# Mutating a minibinder against chloramphenicol acetyltransferase

The target is chloramphenicol acetyltransferase from Anaeromassilibacillus, an enzyme of a family that inactivates the antibiotic chloramphenicol. The site consists largely of strands and loops, with aromatic, aliphatic and small polar side chains.

Target sequence: MEYQKIRELQDWPRQEAFDHFYHQVVTAVTLTADVDVAPLLQACRERGLRFFPSFLHLLSRVVNRHDAFKMGHNAEGEPVIWKQVSPSYTVFQEEDSSFYSLSTEYVPEFEAFYRQVVLDIEQSKPLQGPQWKEEPPNRFYVSCIPWLHYRGFNMQMYGDGKLLCPIFTWGKFERSGDKTVMPLTIQIHHASADGFHIAQLFQELQWEVDHFSEEQAGA

Starting binder, 65 residues: MDIEEYAKRYPSSPLMIALNYFLYLGYQAWKKEMEAKKARGSEDDLEDVKESEKIVRENFGLPVR

This is the structural model for those sequences.
């Protein structure tokens, strides 16, 4: 699994910010903003696609474009930037009304990733323990609260304050005219990302949602 | 079920166990609310249940009923 150690980076513009927020003033940021998912929901209806695996791919694609969202630790506990990260996401088990986690390896091809997510979820069986595999170290987290259109969300982490990967959560869809919006929350270490990176993520994610049909039509 | 039993049945990282248990408790409360609406049986309540269940299923990646 390929990575660069942060301490070994040369002329990295964020080195001072990383060292400050990781070692001295440990800070995490939580930000919630709306995403208009109407274009993706429409495409999913037209093509018989499920929303969750589709949006999970678009989110994973944007995450994988930016070093800020691909940080973690190697086996020795050293801070690294992964070449690629994969989502660890919450799955609902309908038969016992329970939630557990799966991971699916990210691949750039939408259909391959979508199919693998659906397969991984389907291989989770009711009334058995989850299909839990140890999470890969090159990961980020995804969950949802689909019964609540929240305006903000934060799950405070009281540990050593060193988690560097992002945690994404989204809430209930709400229709507003021609838009269907959901709140999307990112929680991320300030050593990993600044407000610019977070703004860029939301802009790029909205672009991916808006252009989903055009890009997948040529595949 | 309590959190210790939950973590044994659905092992994961500590962060994901905490988040998934938070969701589990919230889902139980939401289901109870939906059952109460069904029991009242008004046209508005039944429409709310149908729409709410559709949205929840879409978010979880389940087939819409």
């Amino acid at each position: 699994m390929e990575y660069q150690k942060i301490r070994e980076l040369q002329d990295w513009p964020r080195q001072e910010a990383f060292d400050h927020f990781y070692h001295q003033v440990v800070t995490a940021v939580t930000l919630t903003a709306d995403v208009d998912v109407a274009p993706l929901l429409q495409a999913c209806r037209e093509r018989g696609l499920r929303f969750f695996p589709s949006f999970l791919h678009l989110l994973s694609r944007v995450v994988n474009r930016h070093d800020a969202f691909k940080m973690g630790h190697n086996a020795e506990g050293e801070p690294v930037i992964w070449k690629q990260v994969s989502p660890s996401y919450t799955v609902f088990q309908e038969e016992d009304s329970s939630f557990y986690s799966l991971s699916t390896e990210y691949v750039p091809e939408f259909e391959a990733f979508y199919r693998q997510v659906v397969l991984d979820i389907e291989q989770s069986k009711p009334l058995q323990g989850p299909q839990w595999k140890e999470e890969p170290p090159n990961r980020f987290y995804v969950s949802c609260i689909p019964w609540l259109h929240y305006r903000g969300f934060n799950m405070q982490m009281y540990g050593d304050g060193k988690l560097l990967c992002p945690i994404f959560t989204w809430g209930k869809f709400e229709r507003s005219g021609d838009k269907t919006v959901m709140p999307l929350t990112i929680q991320i270490h300030h050593a990993s990302a600044d407000g610019f990176h977070i703004a860029q993520l939301f802009q790029e994610l909205q672009w991916e949602v808006d252009h989903f049909s055009e890009e997948q039509a040529g595949a | 079920m309590d959190i210790e039993e939950y973590a044994k049945r659905y092992p994961s990282s500590p962060l994901m166990i905490a988040l998934n248990y938070f969701l589990y408790l919230g889902y139980q409360a939401w289901k109870k609310e939906m059952e109460a609406k069904k029991a009242r049986g008004s046209e508005d309540d039944l429409e709310d249940v149908k729409e709410s269940e559709k949205i929840v299923r879409e978010n979880f990646g389940l087939p819409v009923r």

All structures and binding effects described here are computed, and none is measured. Each mutant is built on and compared with the incumbent, the best design so far. Mutations always refer to the binder, and the residues they contact belong to the target.

## 1. p.Ser13Tyr, p.Leu23Met and p.Gly61Ile

Loop residue Ser13 hydrogen-bonds to target Glu135, Leu23 in helix 2 contacts Thr90, Phe99, Ile145 and Trp147, and the Gly61 loop backbone bonds to Arg50. The predicted effect on binding is strongly negative, and the starting design stays. The bonds to Glu135 and Arg50 disappear, and Met23 trades Thr90 for Cys144. Added bulk in the loops may be costly, but no mutation is isolated.

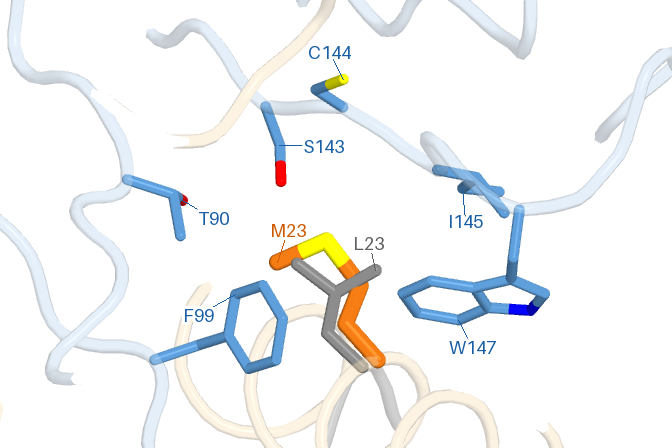
p.Leu23Met near target Thr90, Phe99 and Trp147, with the old side chain gray, the new one orange and target residues blue. These views use one predicted model apiece and draw its polar contacts as dashes; the text goes by what most predictions agree on, which may be fewer bonds.

## 2. p.Tyr10Asn

Binder Tyr10, in a loop, hydrogen-bonds to target Asp96 and rests against Ser98, Tyr100 and Pro130. This mutant has a predicted affinity similar to the incumbent's and is not retained. Asn10 only grazes the target, suggesting that the tyrosine's contacts contribute little.

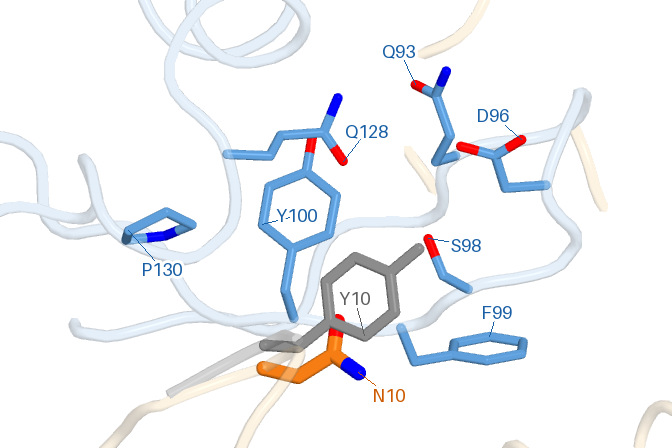
p.Tyr10Asn near target Asp96, Ser98, Tyr100 and Pro130.

## 3. p.Arg9Ile, p.Tyr10Leu and p.Met16Trp

Arg9 in helix 1 skims target Gly129 and Pro130, Tyr10 bonds to Asp96, and Met16 in helix 2 contacts Ser101 and Tyr141. The predicted affinity conferred by these mutations roughly equals that of the incumbent, which stays. Trp16 hydrogen-bonds to Ser88, Ser101 and Glu135, while Ile9 and Leu10 make little or no contact. Gains and losses may cancel.

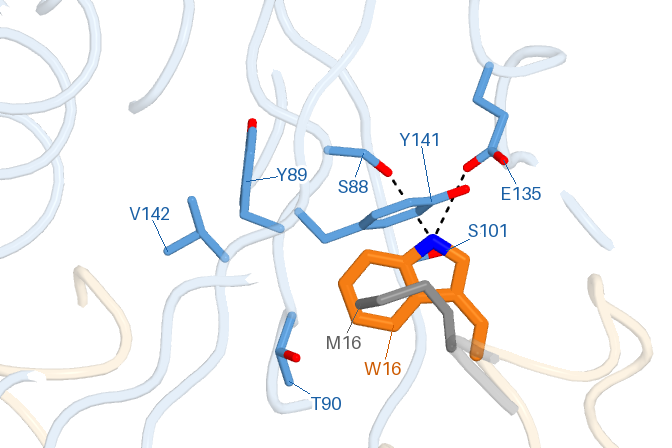
p.Met16Trp near target Ser88, Ser101, Glu135 and Tyr141.

## 4. p.Tyr6Arg, p.Leu19Gly and p.Phe22Tyr

Tyr6 in helix 1 bonds to the backbone of target Phe99. In helix 2, Leu19 contacts Ser143 and Met155, and Phe22 contacts Phe153 and Met155. The modelled effect on binding is strongly negative, and the mutant is discarded. It cannot be placed reliably on the target, so its contacts are unknown. Glycine removes a hydrophobic side chain and tends to destabilize helices, although either other mutation could contribute.

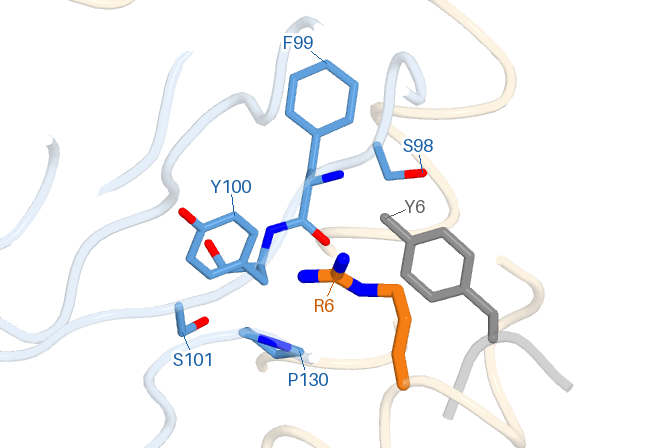
p.Tyr6Arg overlaid on the incumbent's pose, near target Ser98, Phe99 and Tyr100.

## 5. p.Leu23Tyr

Binder Leu23 sits among target Thr90, Phe99, Ile145 and Trp147. Predicted affinity is lower for this mutant, so leucine stays. Tyr23 gains a hydrogen bond to Ser143 but loses Thr90, and binder Leu19 loses its contact with Ser143. The ring may be too bulky for this space.

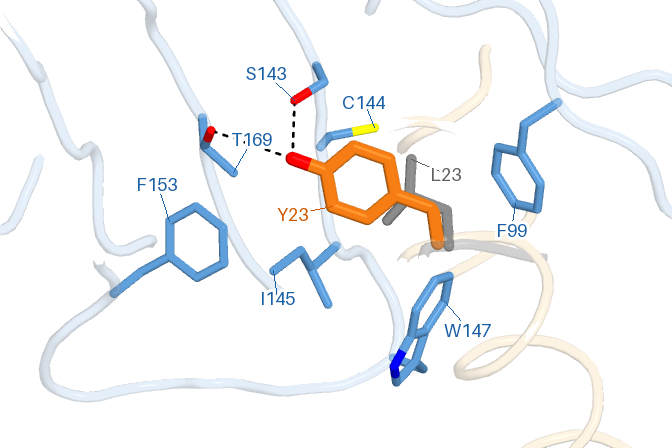
p.Leu23Tyr near target Phe99, Ser143, Ile145 and Trp147.

## 6. p.Ser13Gln

The hydroxyl of binder Ser13 bonds to target Glu135. The computed affinity conferred by glutamine about matches the incumbent's, and serine stays. Gln13 gives up that bond and lies against Tyr141, so loss of the bond alone probably does not explain mutant 1.

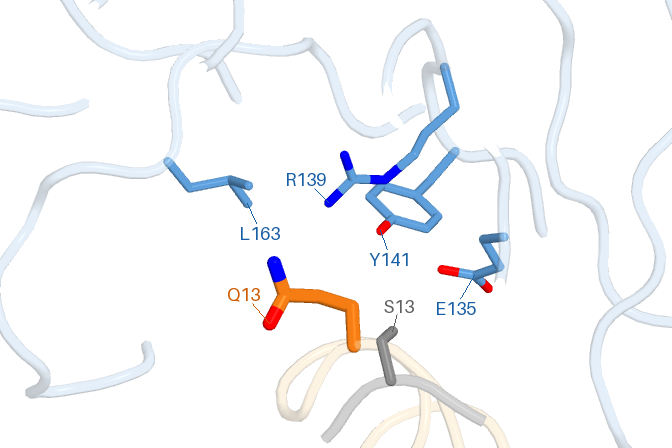
p.Ser13Gln near target Glu135 and Tyr141.

## 7. p.Pro11Ile

Loop residue Pro11 contacts target Pro130 and Trp132, and its backbone hydrogen-bonds to Trp132. The predicted effect on binding is negative, and proline stays. Ile11 still touches Trp132 but loses the bond and the Pro130 contact. Proline's rigidity may hold the loop in a suitable shape.

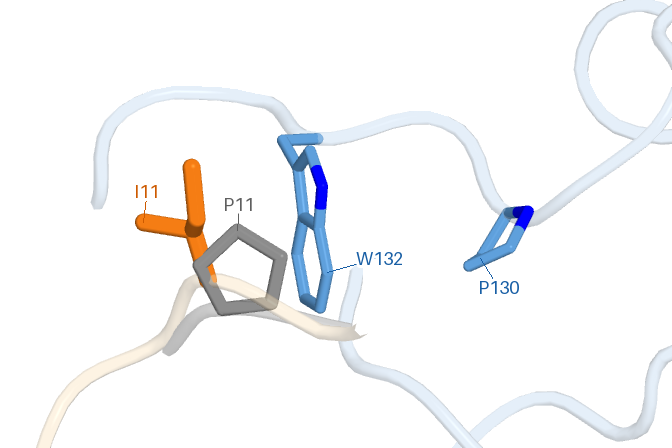
p.Pro11Ile near target Pro130 and Trp132.

## 8. p.Gly61Ser

Binder Gly61, just after helix 3, bonds to target Arg50 through its backbone. The mutant shows similar predicted affinity and is not adopted. Ser61 lies against Arg50 and Phe52 and bonds to the Phe52 backbone instead, apparently an even exchange.

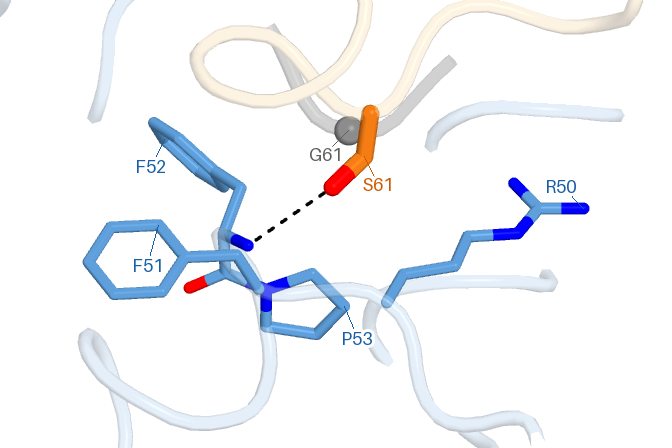
p.Gly61Ser near target Arg50 and Phe52.

## 9. p.Ser13Tyr, p.Met16Gln and p.Tyr24Arg

Ser13 bonds to target Glu135, Met16 contacts Ser101 and Tyr141, and Tyr24 in helix 2 touches Ser97. The predicted affinity conferred by this set falls far below that of the incumbent, which stays. Tyr13 meets Trp132, Gln16 bonds to Glu135 and Tyr141, and Arg24 contacts Phe99. Binder Tyr6 and Tyr10 lose their bonds to Phe99 and Asp96. The shared Tyr13 is a suspect here and in mutant 1, but is not tested alone.

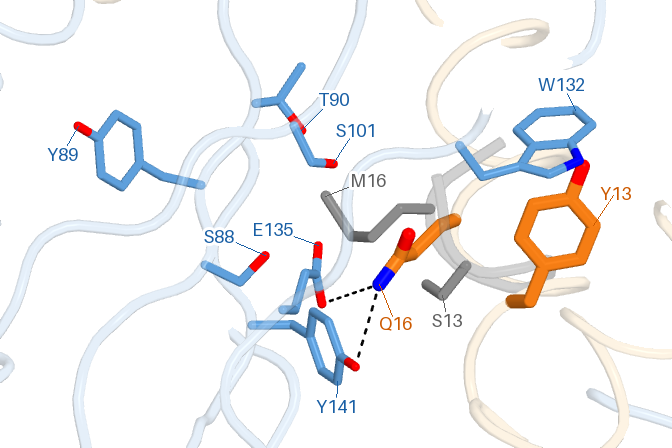
p.Met16Gln and p.Ser13Tyr near target Trp132, Glu135 and Tyr141.

## 10. p.Asn59Val

Asn59 in helix 3 contacts target Pro146 and Phe173 and hydrogen-bonds to Trp170. The expected effect on binding is neutral, and asparagine stays. Val59 keeps the packing without the bond, which therefore seems dispensable.

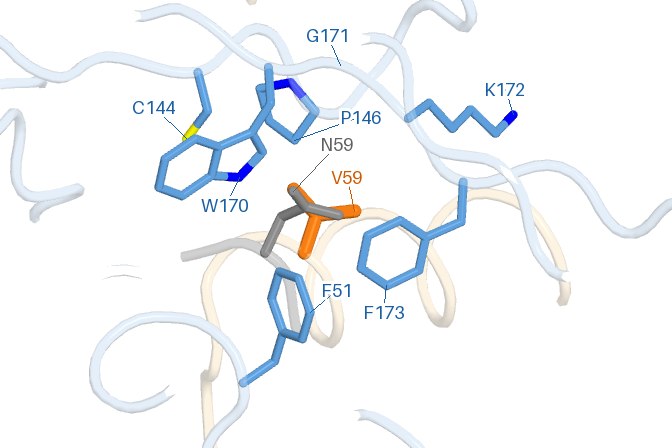
p.Asn59Val near target Pro146, Trp170 and Phe173.

## 11. p.Gly26Tyr

Gly26 in helix 2 makes only marginal contact with target Trp147. This mutant has higher predicted affinity and becomes the incumbent. Tyr26 lies against Trp147 and Leu148. Its ring probably covers hydrophobic surface that glycine leaves open, and replacing glycine may also steady the helix.

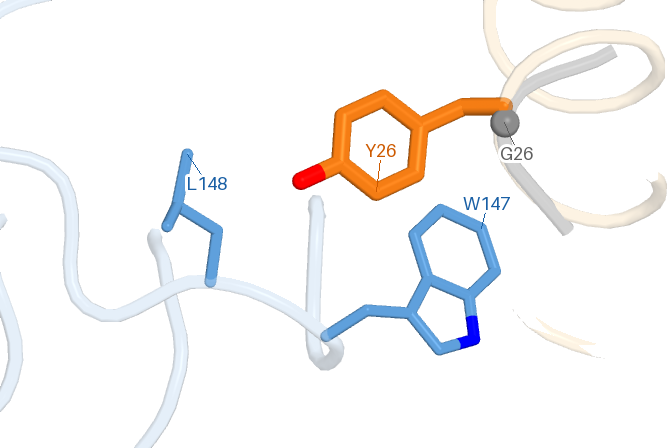
p.Gly26Tyr near target Trp147 and Leu148.

## 12. p.Leu19Asn, p.Asn20Arg and p.Phe60Ile

In helix 2, Leu19 contacts target Ser143 and Met155, and Asn20 bonds to Thr90 and Ser101. Phe60 in helix 3 touches Phe92, Phe99, Cys144, Pro146 and Trp147. The modelled affinity conferred by these mutations trails that of the incumbent, which stays. Asn19 bonds to Ser143 but loses Met155, Arg20 keeps the Thr90 bond, and Ile60 reaches only Phe92 and Pro146. Lost hydrophobic packing at position 19 would fit mutant 4 too, but remains an inference.

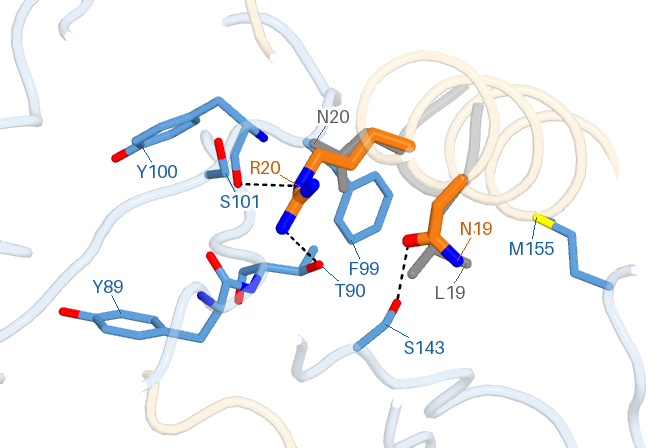
p.Asn20Arg and p.Leu19Asn near target Thr90, Ser101, Ser143 and Met155.

## 13. p.Glu58Gly, p.Leu62Met and p.Pro63Lys

Glu58 in helix 3 brushes target Leu41, Phe51, Phe52 and Phe173. In the following loop, Leu62 contacts Phe92 and Pro63 has no stable partner. The predicted effect on binding is neutral, and the incumbent stays. Met62 adds a contact with Glu94, while Gly58 and Lys63 scarcely reach the target. These positions appear peripheral.

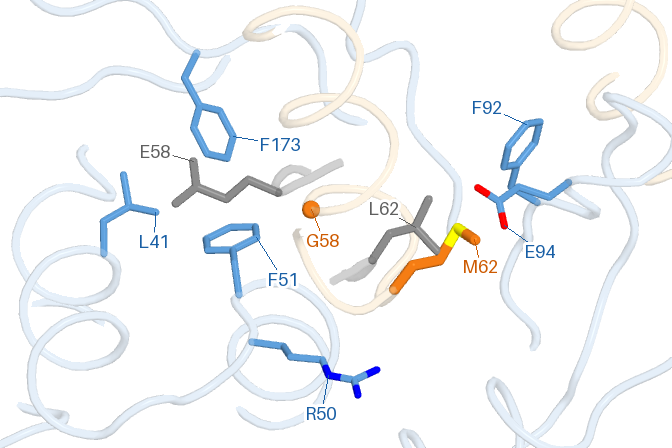
p.Leu62Met and p.Glu58Gly near target Phe51, Phe92 and Glu94.

## 14. p.Asn59Gln

Binder Asn59 bonds to target Trp170 and touches Pro146 and Phe173. Computed affinity is similar for this mutant, which is not retained. The longer Gln59 keeps the packing and bonds instead to the backbone of Gly171 and Phe173. As with valine, the bonding pattern seems to matter little.

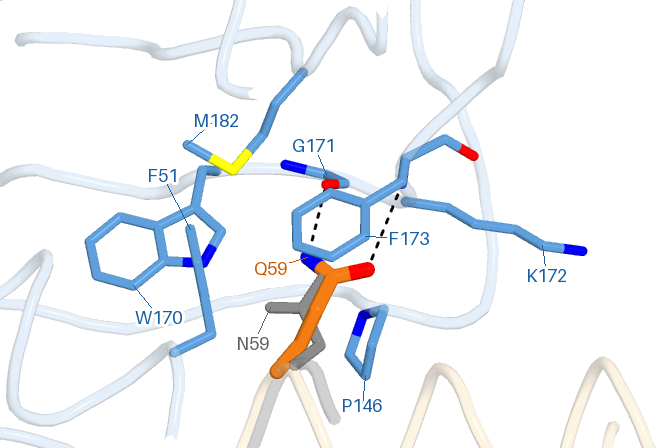
p.Asn59Gln near target Trp170, Gly171 and Phe173.

## 15. p.Tyr6Phe, p.Asn20Met and p.Leu23Glu

Tyr6 bonds to the backbone of target Phe99, Asn20 bonds to Thr90 and Ser101, and Leu23 contacts Thr90, Phe99, Ile145 and Trp147. The predicted affinity conferred by this set exceeds the incumbent's, and all three mutations are carried forward.

Phe6 rests against Phe99, and Met20 lies across Thr90, Phe99, Tyr100 and Ser101. Glu23 hydrogen-bonds to Thr90, Ser143 and the Cys144 backbone while still touching Phe99 and Trp147. These polar partners may offset the cost of placing a carboxylate among aromatic rings, although no single mutation can be credited.

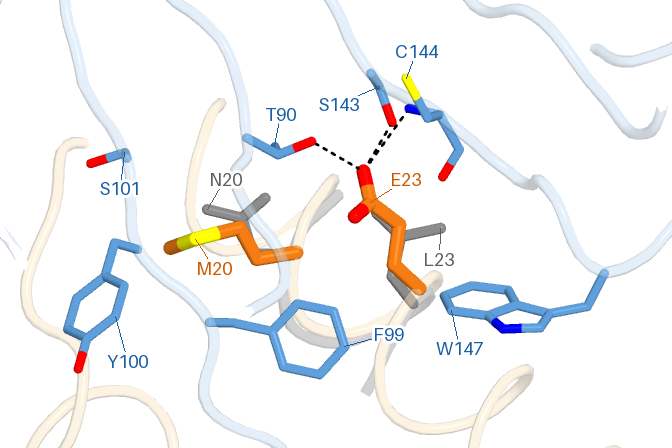
p.Leu23Glu and p.Asn20Met near target Thr90, Phe99, Ser143 and Cys144.

## 16. p.Leu15Ile, p.Asn59Gln and p.Phe60Ile

Leu15 in helix 2 contacts target Tyr141, Met157 and Ile167. Asn59 now bonds to Trp170 and Gly171, and Phe60 touches Phe92, Pro146 and Trp147. The predicted effect on binding is positive, and this mutant becomes the incumbent.

Ile15 trades Ile167 for Leu163, Gln59 bonds to the backbone of Gly171 and Phe173 and reaches Phe51, and Ile60 loses Trp147. The contacts do not clearly explain the gain. Gln59 alone is neutral in mutant 14, and Ile60 also occurs in the unfavorable mutant 12, so context may matter.

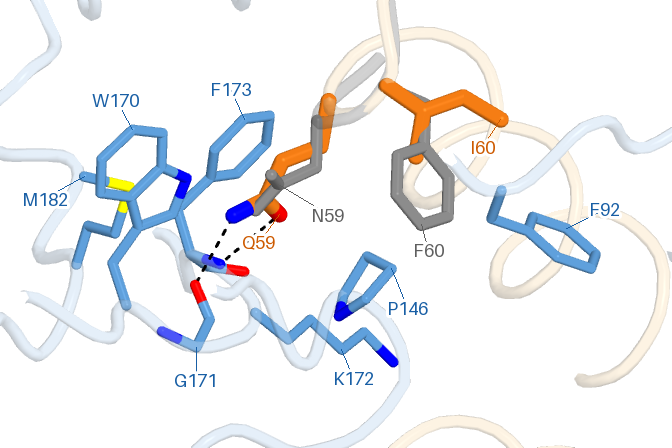
p.Asn59Gln and p.Phe60Ile near target Phe92, Pro146, Gly171 and Phe173.

## 17. p.Met16Tyr, p.Glu23Thr and p.Tyr27Phe

In helix 2, Met16 spans target Ser88 to Thr90, Ser101 and Tyr141, Glu23 bonds to Thr90, Ser143 and Cys144, and Tyr27 bonds to Ser97 amid Phe92, Phe99 and Trp147. The mutant has much lower predicted affinity and is discarded. The binder shifts, with Tyr16 bonding to the backbone of Ser88 and Val142, Thr23 making only faint contact, and Phe27 losing Phe99 and the Ser97 bond. Threonine may be too short, but the other mutations confound this reading.

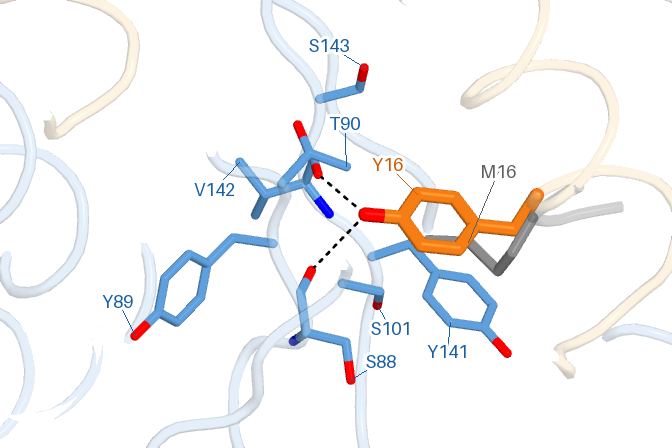
p.Met16Tyr near target Ser88, Tyr141 and Val142, with the old binder overlaid on the new pose.

## 18. p.Arg9Tyr, p.Ser12Tyr and p.Glu23Ser

Arg9 has no stable target contact, loop residue Ser12 bonds to target Ser101, and Glu23 combines its hydrogen bonds with packing against Phe99 and Trp147. The predicted affinity conferred by this set lies far below that of the incumbent, which stays. Tyr9 finds no lasting partner, and Tyr12 exchanges the Ser101 bond for contact with Tyr100. Ser23 still bonds to Ser143 and Cys144 but loses Thr90 and Trp147. An underfilled position 23, a crowded loop or both may be responsible.

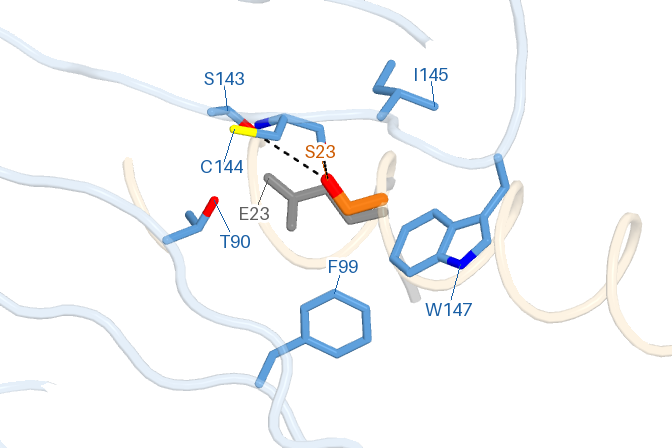
p.Glu23Ser near target Thr90, Ser143, Cys144 and Trp147.

## What the predictions favor

The best design is mutant 16, carrying p.Tyr6Phe, p.Leu15Ile, p.Asn20Met, p.Leu23Glu, p.Gly26Tyr, p.Asn59Gln and p.Phe60Ile. Its interface is modelled with confidence, and it is predicted to bind far better than the starting design.

Final sequence: MDIEEFAKRYPSSPIMIALMYFEYLYYQAWKKEMEAKKARGSEDDLEDVKESEKIVREQIGLPVR

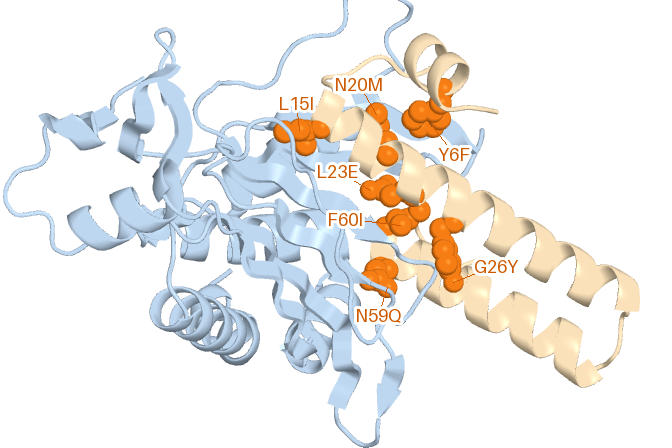
The final complex, with the target pale blue, the binder pale orange and side chains that differ from the start as orange spheres.

Binder helix 2 carries most of the interface. The predictions favor hydrophobic side chains at positions 15, 16, 19, 20 and 22, facing a target surface that includes Phe99, Tyr141, Phe153 and Met157. Tyrosine at position 26, against target Trp147 and Leu148, is the only gain traced to a single mutation, and binder Tyr27 and Trp30 also meet Trp147. Position 23 appears to suit a medium-length side chain, with the best design using glutamate to reach target Thr90, Ser143 and Cys144.

On the flanks, the predictions favor keeping binder Pro11 against target Trp132 and compact residues at positions 12 and 13. In helix 3, positions 59 and 60 cover target Pro146, Phe173 and Phe92, where packing seems more important than any particular hydrogen bond.

The clearest mutations to avoid are p.Pro11Ile and p.Leu23Tyr, each predicted to weaken binding on its own. Tyrosine at position 12 or 13, glycine or asparagine at 19, and serine or threonine at 23 are also disfavored, although that evidence comes only from combined mutations.